Student: The target is a thioesterase domain-containing protein, possibly just one domain of it: MTENNTQHAPVRAAAPTTLTAEEIKAQLTESGIPEHLHPYFPRGLGELIPAMGIKFQELTAERTVATMPVAGNTQPIGLLHGGANVVLAETLGSLSAGVHGGEDLVAVGVDINATHVRPAVSGVVTATCTAVKLGRTLCIHSIDIVDERGRTTCTARITNMLIPRPTA

The starting design is an antibody Fv: VH: QVQLVQSGAEVKKPGASVKVSCKASGYTYSSRKVNWMRQAPGQGLEWMGWIDTLDGETKYADKFQGRVTFTLDTSISTAYMELSRLRSDDTAVYYCARGLQMPSAFAYWGQGTLVTVSS VL: DVVMTQSPLSLPVTLGQPASISCRSSQSLIKSNGNSDLHWYLQKPGQSPQLLIYKAKYRASGVPDRFSGSGSGTDFTLKISRVEAEDVGVYYCMQSVQSSATFGQGTKLEIK

Backbone model:
């Protein structure tokens, strides 16, 4: 709780970062973010990635691999929510495009398409994101999500546009 | 892991040109840019510029603009640096280097190529 | 052009003692994400340079924790908490702002 003493009902700044630098480093390490990329996460992973339990095994412009548990991400019947697969795909594609953009460019989402082909009922799904095109202005990635038996649960494709990195 | 292997030492006369190669092998997830540096005997490191392996875009340090040319042969994962109109003060060890995809710091260096310019 | 100035240029050190190297930039090296584009390299005798510290404060893979970097903007420091024989060589800072690079003059570290 940050102290803000402006009379009786203080107005807080826009949702402040709640993590310390030490907590951010721990979050990035535990989530599997490569150490050389840590400087590019000054606020950590945001709220959604940790909340969904997403963990990275690889993270490059060409290939990203991550896992997500079914537990905590279920829809009303108890299966993995189809939208959780789409968040997982979006996350991998956007981060991979951001790595390709490098120091001077940022990735912004254009579209994502996903086809759900099999339910996941328990355990962990694994997403593999591979580059289809890494251009100067556009990145296209394909994402395949499998269950613990290696069966495809979702296939997705995402397009990101690279724009100049905004100044401070 | 990425290895950068450079061509062997060269001896040149003033006015000639030299072309140094830099071949990448091993892991392919390094930065797009191949940077070139040189180091005259007993002196510090000097950046010469880079070539972007994505599309061949180049940037040259002002000191070398007009005398240096970077090229690529992507079929054999090799970058080249050509320096023309050589002078005796171009005698140096020339290095290629690449970073991780982010950041742009140089994590991988070639072994260096000695170029000696003498009459 | 960005000018990088190191001090000292020569640094004799007793084994096991700390060492500190300063690097100053003529311009701020802060990028839009708050990081400083300042990196440190060690060139051991007869070898190619090797990356020690990137973005002012992050250790490269395999670099011992006795090496640390600090500073922001224009003033940067590399520290070695206890110098070992393998630390001998020339240390360079480098800026990489504006898709270019400039090295400092180098600091030669020697054992007394």
């Amino acid at each position: 709780m940050t102290e803000n003493n402006t009379q009786h009902a203080p107005v807080r700044a826009a949702a402040p970062t709640t993590l310390t630098a030490e907590e951010i480093k721990a979050q990035l390490t535990e989530s599997g973010i490569p150490e050389h990329l840590h400087p590019y996460f000054p606020r950590g992973l945001g709220e959604l990635i940790p909340a969904m339990g997403i963990k990275f095994q690889e993270l490059t412009a060409e290939r990203t691999v991550a896992t997500m548990p079914v537990a905590g991400n279920t829809q009303p019947i108890g299966l993995l929510h189809g939208g959780a697969n789409v968040v997982l795909a979006e996350t991998l594609g956007s981060l991979s495009a951001g790595v390709h953009g490098g120091e001077d460019l940022v990735a912004v989402g254009v579209d994502i398409n996903a086809t759900h082909v099999r339910p996941a009922v328990s355990g962990v799904v694994t997403a593999t994101c591979t580059a289809v095109k890494l251009g100067r202005t556009l990145c296209i990635h394909s994402i395949d999500i499998v269950d613990e038996r290696g069966r495809t649960t979702c296939t997705a494709r995402i397009t990101n546009m690279l724009i100049p990195r905004p100044t401070a | 892991q990425v290895q950068l292997v450079q061509s062997g030492a060269e001896v040149k006369k003033p006015g000639a040109s030299v072309k140094v190669s830099c071949k990448a092998s091993g892991y392919t997830y390094s930065s797009r840019k191949v940077n070139w540096m040189r180091q005259a005997p007993g002196q510090g490191l000097e950046w010469m510029g880079w070539i972007d392996t994505l599309d061949g875009e180049t940037k040259y340090a002002d000191k070398f603009q007009g005398r240096v040319t970077f090229t690529l042969d992507t079929s054999i994962s090799t970058a080249y640096m050509e320096l023309s109109r050589l002078r005796s003060d171009d005698t140096a060890v020339y290095y290629c280097a690449r970073g991780l995809q982010m950041p742009s710091a140089f994590a991988y260096w070639g072994q260096g190529t000695l170029v000696t310019v003498s009459s | 052009d960005v000018v990088m100035t190191q001090s000292p240029l020569s640094l004799p050190v007793t084994l096991g003692q700390p060492a500190s190297i300063s690097c100053r930039s003529s311009q701020s090296l802060i990028k839009s994400n708050g990081n400083s584009d300042l990196h440190w390299y060690l060139q051991k005798p007869g070898q190619s340079p090797q990356l020690l510290i990137y973005k002012a404060k992050y250790r490269a893979s395999g670099v011992p924790d006795r090496f640390s970097g600090s500073g922001s903007g224009t003033d940067f420091t590399l520290k070695i908490s206890r110098v070992e024989a393998e630390d001998v060589g020339v240390y360079y800072c480098m800026q990489s702002v504006q898709s270019s690079a400039t090295f400092g003059q180098g600091t030669k570290l020697e054992i007394k």

How does it sit on the target?

Tutor: All structures and binding outcomes here are computed predictions, not experimental measurements. Numbering runs sequentially along each chain. Binder residues carry VH or VL, and the rest belong to the target.

CDR-H3 lies against His36, Tyr40 and Val99, with VH Met102 also reaching Leu37. In CDR-H2, VH Asp52, VH Asp55 and VH Glu57 form salt bridges with Arg136. The VL chain covers Pro39 and meets the acidic Glu103 and Asp104.

Student: The first round changes VL asparagine 33 to phenylalanine, in CDR-L1. The asparagine only grazes Tyr40 and Pro42. What happens?

Tutor: Predicted binding is improved, and this becomes the incumbent, the design that further mutations build on. The ring rests against Tyr40, Pro42 and Arg165. Covering these loop residues probably outweighs the contacts lost nearby, including a hydrogen bond from VL Lys55 to Tyr40.

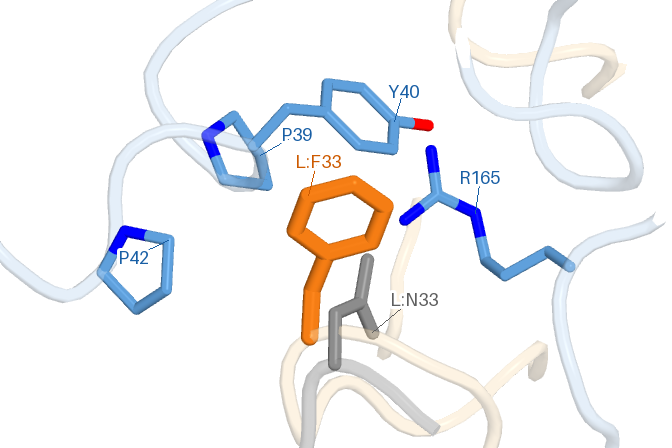
VL asparagine 33 to phenylalanine, with the old side chain gray, the new one orange, and target Pro39, Tyr40, Pro42 and Arg165 blue. Only one of the repeated predictions is pictured each time, with dashes for its possible hydrogen bonds; some don't hold up in repeat predictions, and the text doesn't count them.

Student: What about VH proline 103 to valine with VH serine 104 to proline, in CDR-H3? The original proline touches His36 and Tyr40, and the serine brushes Glu103.

Tutor: The calculation favors the pair, and both are kept. The valine stays on His36, the new proline settles against Glu103, and VH Met102 gains a backbone hydrogen bond to Tyr40. Moving the rigid proline may shape the loop better, though neither mutation is tested alone.

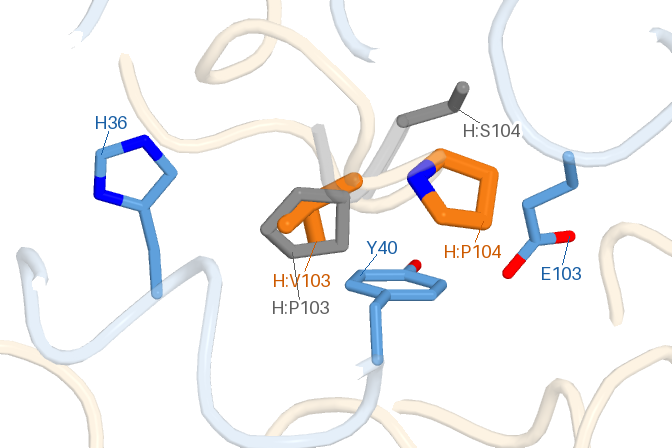
VH proline 103 to valine and VH serine 104 to proline, beside target His36, Tyr40 and Glu103.

Student: Next come VH arginine 32 to threonine, VH aspartate 55 to tryptophan and VL tyrosine 58 to leucine. The arginine hydrogen-bonds to His100, the aspartate pairs with Arg136, and the tyrosine lies on Pro39.

Tutor: This is strongly disfavored by the calculation, so the incumbent stays. No reliable binding arrangement emerges. Losing the polar contacts to His100 and Arg136 is a plausible cause, but the blame cannot be divided.

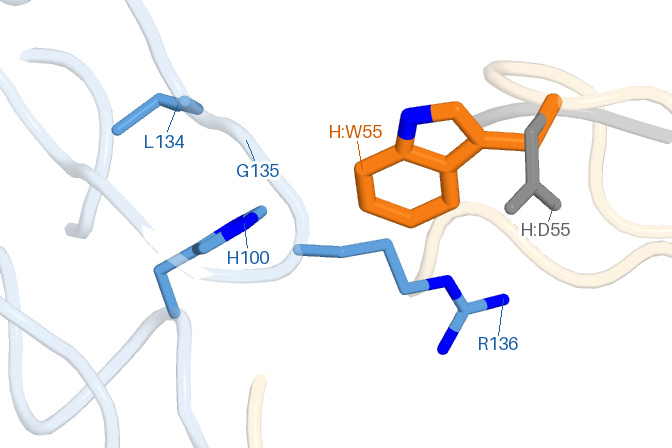
VH aspartate 55 to tryptophan, near target His100, Leu134, Gly135 and Arg136.

Student: And VH leucine 100 to tyrosine with VL aspartate 37 to asparagine? The leucine touches His36, and the aspartate sits near Glu103.

Tutor: Predicted binding is improved, and both join the incumbent. The tyrosine still touches His36, while the asparagine hydrogen-bonds to Glu103. A neutral amide likely relieves repulsion between neighboring negative charges.

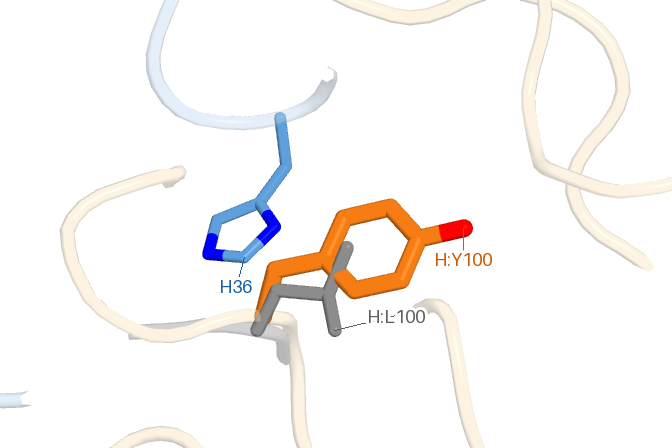
VH leucine 100 to tyrosine, beside target His36.

Student: Now VH proline 104 to asparagine comes with VL asparagine 37 to aspartate. Both current residues meet Glu103, the proline by packing and the asparagine by a hydrogen bond.

Tutor: Predicted binding is reduced, and neither is kept. VH Asn104 hydrogen-bonds to Glu103 and VL Lys31 gains a salt bridge with it, but VL Asp37 puts a like charge beside it again. That repulsion, a looser loop, or both may outweigh the gains.

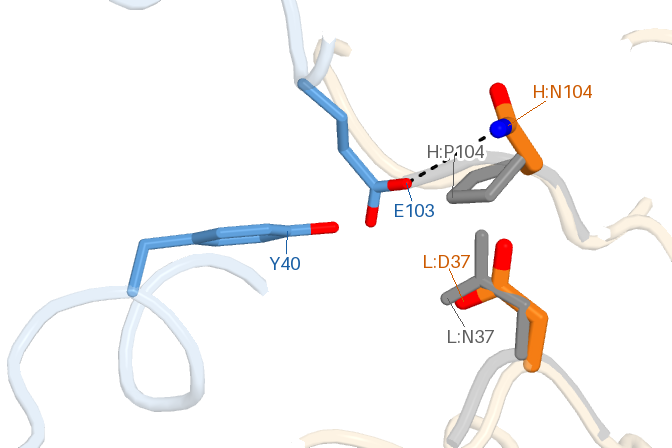
VH proline 104 to asparagine and VL asparagine 37 to aspartate, near target Tyr40 and Glu103.

Student: What of VH threonine 28 to proline with VL serine 100 to proline? Neither position consistently touches the target.

Tutor: Predicted binding is essentially unchanged, and the incumbent stands. The prolines make no lasting contact either, and any stiffening seems to add little here.

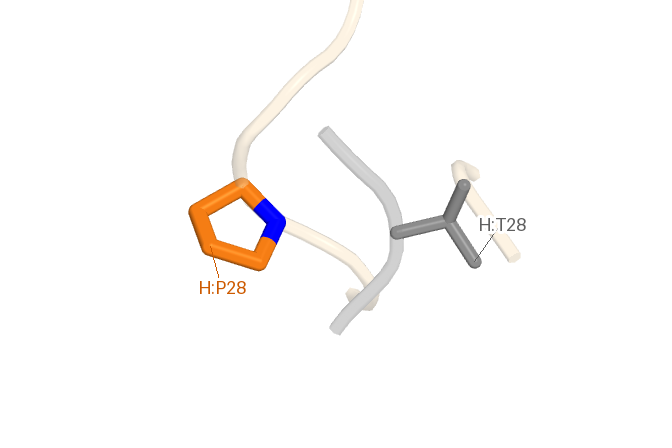
VH threonine 28 to proline, with the old binder overlaid on the new pose and no target residue close enough to draw.

Student: Then VH aspartate 52 to glutamate and VL phenylalanine 33 to alanine? The aspartate pairs with Arg136, and the ring covers Tyr40, Pro42 and Arg165.

Tutor: Predicted binding is sharply reduced, so both are dropped. The glutamate loses the salt bridge despite keeping the charge, and the alanine scarcely reaches Arg165. Altered reach and lost packing could each contribute.

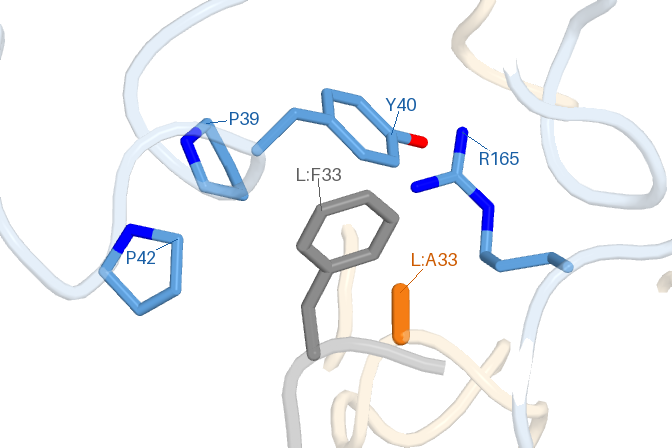
VL phenylalanine 33 to alanine, with target Pro39, Tyr40, Pro42 and Arg165.

Student: How about VH valine 103 to methionine with VL lysine 55 to phenylalanine? The valine touches His36 and Tyr40. The lysine lies along Pro39 and Tyr40 and pairs with Glu103.

Tutor: The calculation has no clear preference, so the incumbent remains. The methionine touches His36 and the phenylalanine keeps Pro39 and Tyr40. Glu103 loses the salt bridge and its contacts with VH Pro104 and VL Asn37, but new packing by VL Phe33 and VL Asn35 may compensate.

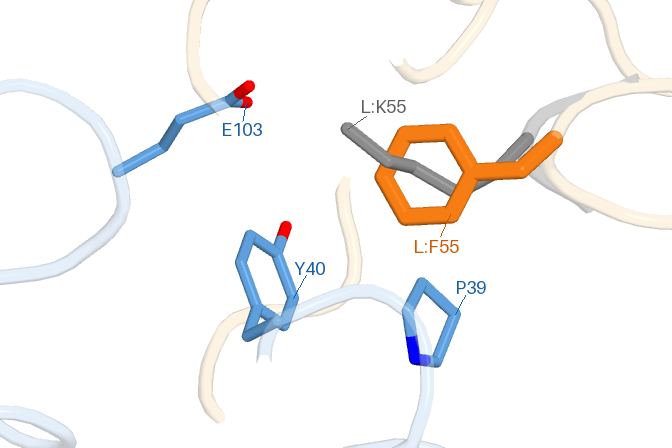
VL lysine 55 to phenylalanine, beside target Pro39, Tyr40 and Glu103.

Student: This round changes VL tyrosine 54 to arginine. The framework tyrosine leans on His36 and hydrogen-bonds to the Glu35 backbone.

Tutor: The calculation strongly disfavors it, and the tyrosine stays. Arginine makes the same contacts, so they do not explain the result. Perhaps a flexible, charged side chain suits this helix less well than a ring.

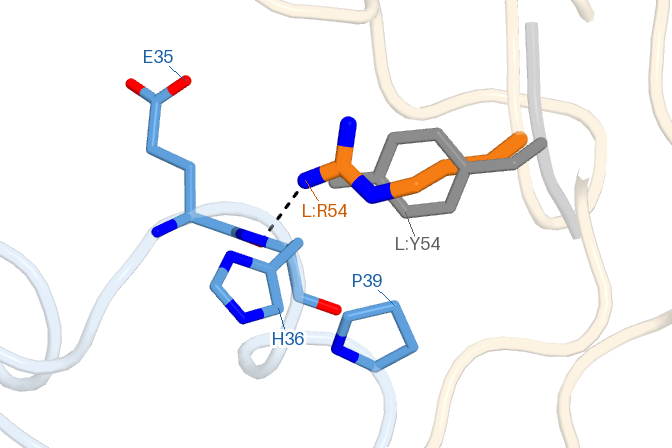
VL tyrosine 54 to arginine, near target Glu35, His36 and Pro39.

Student: What does VH tyrosine 100 to leucine do alone? The tyrosine rests on His36.

Tutor: It leaves predicted binding about the same, and the tyrosine is retained. Leucine touches His36 too. This suggests that the earlier paired gain comes mainly from VL Asn37.

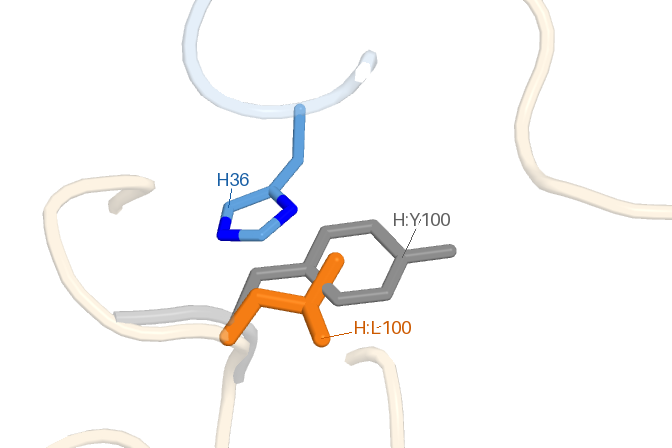
VH tyrosine 100 to leucine, beside target His36.

Student: And VH tyrosine 100 to leucine, again at His36, together with VL alanine 101 to tyrosine? The alanine has no stable target contact.

Tutor: Again predicted binding is about unchanged, and neither is adopted. The leucine keeps His36, and the new tyrosine finds no lasting partner. VL Asn37 loses its hydrogen bond to Glu103, hinting that its neutrality matters more than that bond.

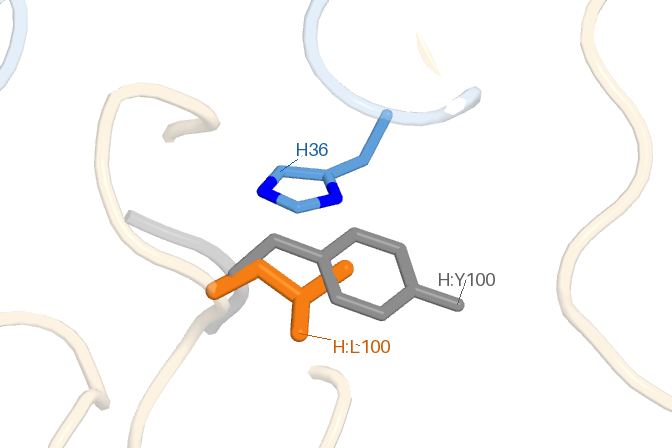
VH tyrosine 100 to leucine, with target His36.

Student: Next is VL phenylalanine 33 to tyrosine, where the ring meets Tyr40, Pro42 and Arg165.

Tutor: Neither ring is clearly favored by the calculation, so phenylalanine stays. Tyrosine keeps the packing and adds a hydrogen bond to Arg165. The ring probably does the work, with the hydroxyl merely trading water for another partner.

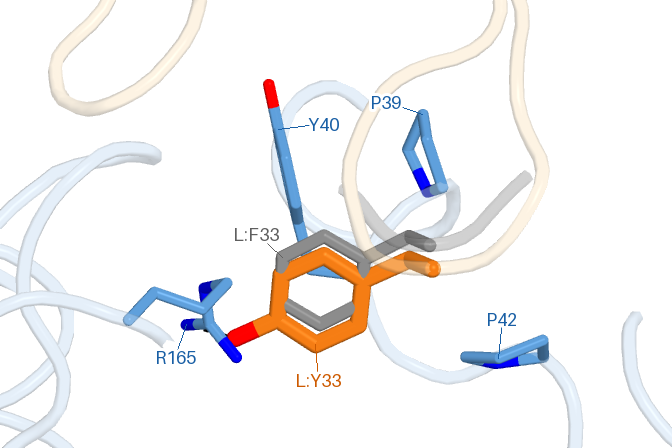
VL phenylalanine 33 to tyrosine, among target Pro39, Tyr40, Pro42 and Arg165.

Student: What about VL tyrosine 58 to asparagine, in CDR-L2? The tyrosine lies against Pro39.

Tutor: Predicted binding holds roughly level, and the incumbent is kept. Asparagine only skims Pro39, so this ring's packing appears dispensable.

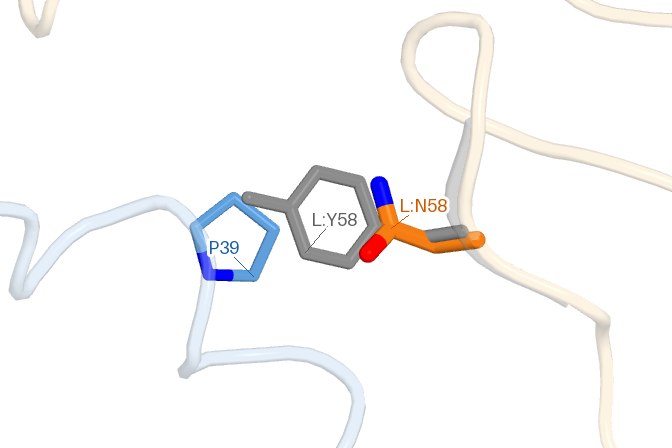
VL tyrosine 58 to asparagine, beside target Pro39.

Student: Now come VH leucine 54 to methionine, VH glutamine 101 to arginine and VH methionine 102 to asparagine. The leucine touches His100 and Arg136. The glutamine contacts Thr60 and Val99 and hydrogen-bonds to Glu62 and the Ala61 backbone. VH Met102 nestles against Leu37, Tyr40 and Gly102.

Tutor: Predicted binding is greatly reduced, and the set is discarded. The antibody cannot be placed with confidence. Putting polar asparagine on a largely hydrophobic patch is one suspect, and crowding by arginine is another.

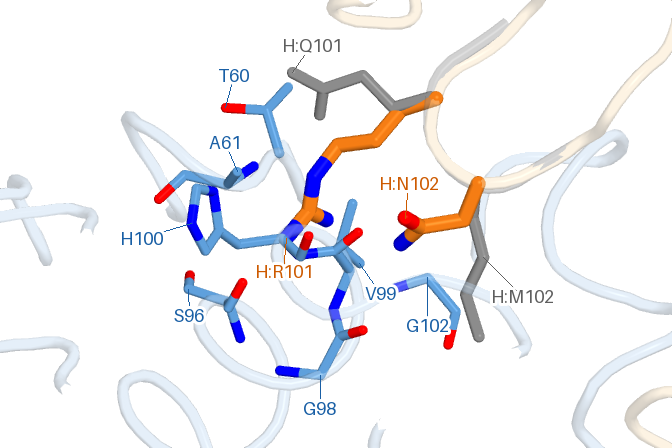
VH glutamine 101 to arginine and VH methionine 102 to asparagine, overlaid on the earlier design's pose near target Thr60, Ala61, Val99, His100 and Gly102.

Student: What about VH tyrosine 29 to serine, VH serine 30 to valine and VH glutamine 101 to glutamate? The tyrosine touches Thr60, the serine has no regular partner, and the glutamine meets Thr60, Ala61, Glu62 and Val99.

Tutor: The set is favored by the calculation and becomes the incumbent. VH Ser29 still touches Thr60, and VH Val30 makes no consistent contact. VH Glu101 keeps the glutamine's contacts except the hydrogen bond to Glu62. These contacts do not explain the gain, and no single mutation can claim it.

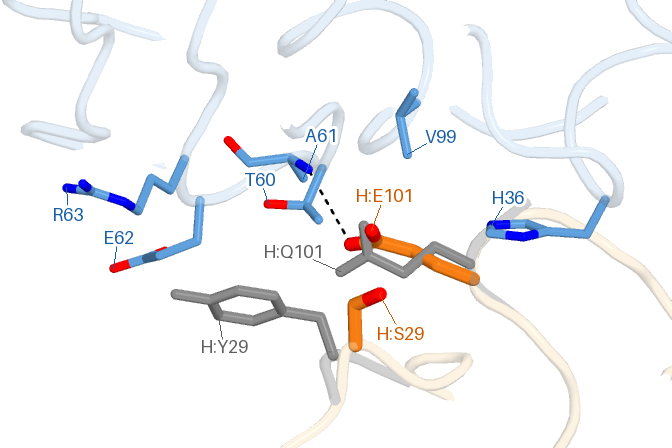
VH glutamine 101 to glutamate and VH tyrosine 29 to serine, near target Thr60, Ala61, Glu62 and Val99.

Student: Then VH serine 29 to tyrosine with VH proline 104 to threonine? The serine touches Thr60, and the proline touches Glu103.

Tutor: The calculation disfavors this pair, leaving the incumbent in place. The tyrosine keeps Thr60, but the threonine hardly reaches Tyr40 or Glu103. Hydrogen bonds from VH Met102 to Tyr40 and from VL Asn37 to Glu103 disappear. That fits proline bracing the loop, though the tyrosine may contribute.

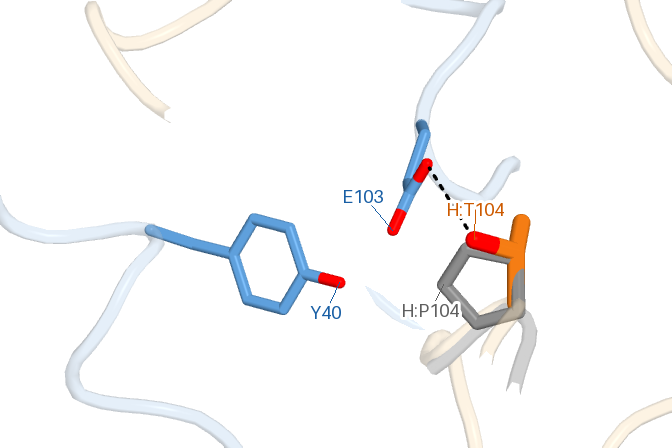
VH proline 104 to threonine, beside target Tyr40 and Glu103.

Student: And VH glutamate 57 to aspartate? The glutamate lies along Arg136 and forms a salt bridge with it.

Tutor: Predicted binding is practically unchanged, and glutamate stays. The shorter aspartate only brushes Arg136, but VH Asp52 and VH Asp55 probably suffice to hold it.

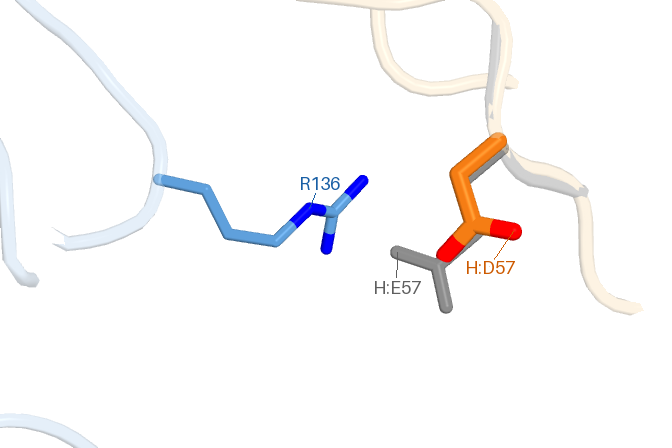
VH glutamate 57 to aspartate, beside target Arg136.

Student: Which design is best overall?

Tutor: The present incumbent, whose predicted binding is greatly improved over the start: VH: QVQLVQSGAEVKKPGASVKVSCKASGYTSVSRKVNWMRQAPGQGLEWMGWIDTLDGETKYADKFQGRVTFTLDTSISTAYMELSRLRSDDTAVYYCARGYEMVPAFAYWGQGTLVTVSS VL: DVVMTQSPLSLPVTLGQPASISCRSSQSLIKSFGNSNLHWYLQKPGQSPQLLIYKAKYRASGVPDRFSGSGSGTDFTLKISRVEAEDVGVYYCMQSVQSSATFGQGTKLEIK

Its new residues are Ser29, Val30, Tyr100, Glu101, Val103 and Pro104 in VH, and Phe33 and Asn37 in VL. Its interface is predicted with confidence.

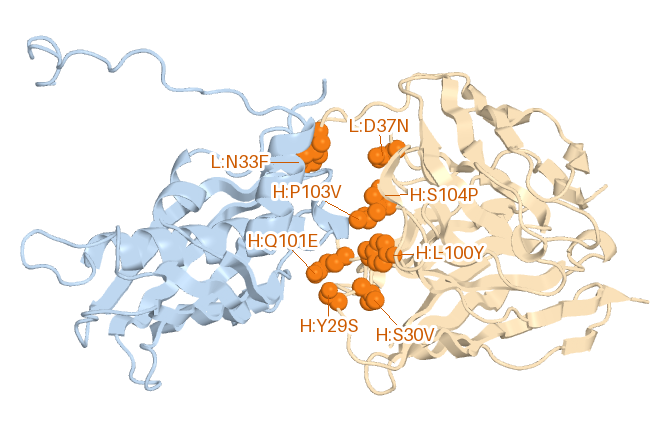
The whole final complex, with the target pale blue, the binder pale orange, and side chains that differ from the start as orange spheres.

Student: So what does this target want from a binder?

Tutor: The predictions favor an aromatic ring at VL 33 against Tyr40 and Arg165, a neutral amide at VL 37 beside Glu103, and tyrosine at VL 54 on His36. Less directly, combined mutations support proline at VH 104, hydrophobic methionine at VH 102 against Leu37 and Tyr40, aspartates at VH 52 and 55 around Arg136, and VH Arg32 on His100. VH Ser29, VH Val30 and VH Glu101 are favored as a group.

VH 57, VH 100 and VL 58 tolerate the replacements tried, and an extra hydrogen bond need not help. The predictions argue against an acid at VL 37, arginine at VL 54, and combinations that strip the packing around Tyr40 or disturb the aspartates at Arg136.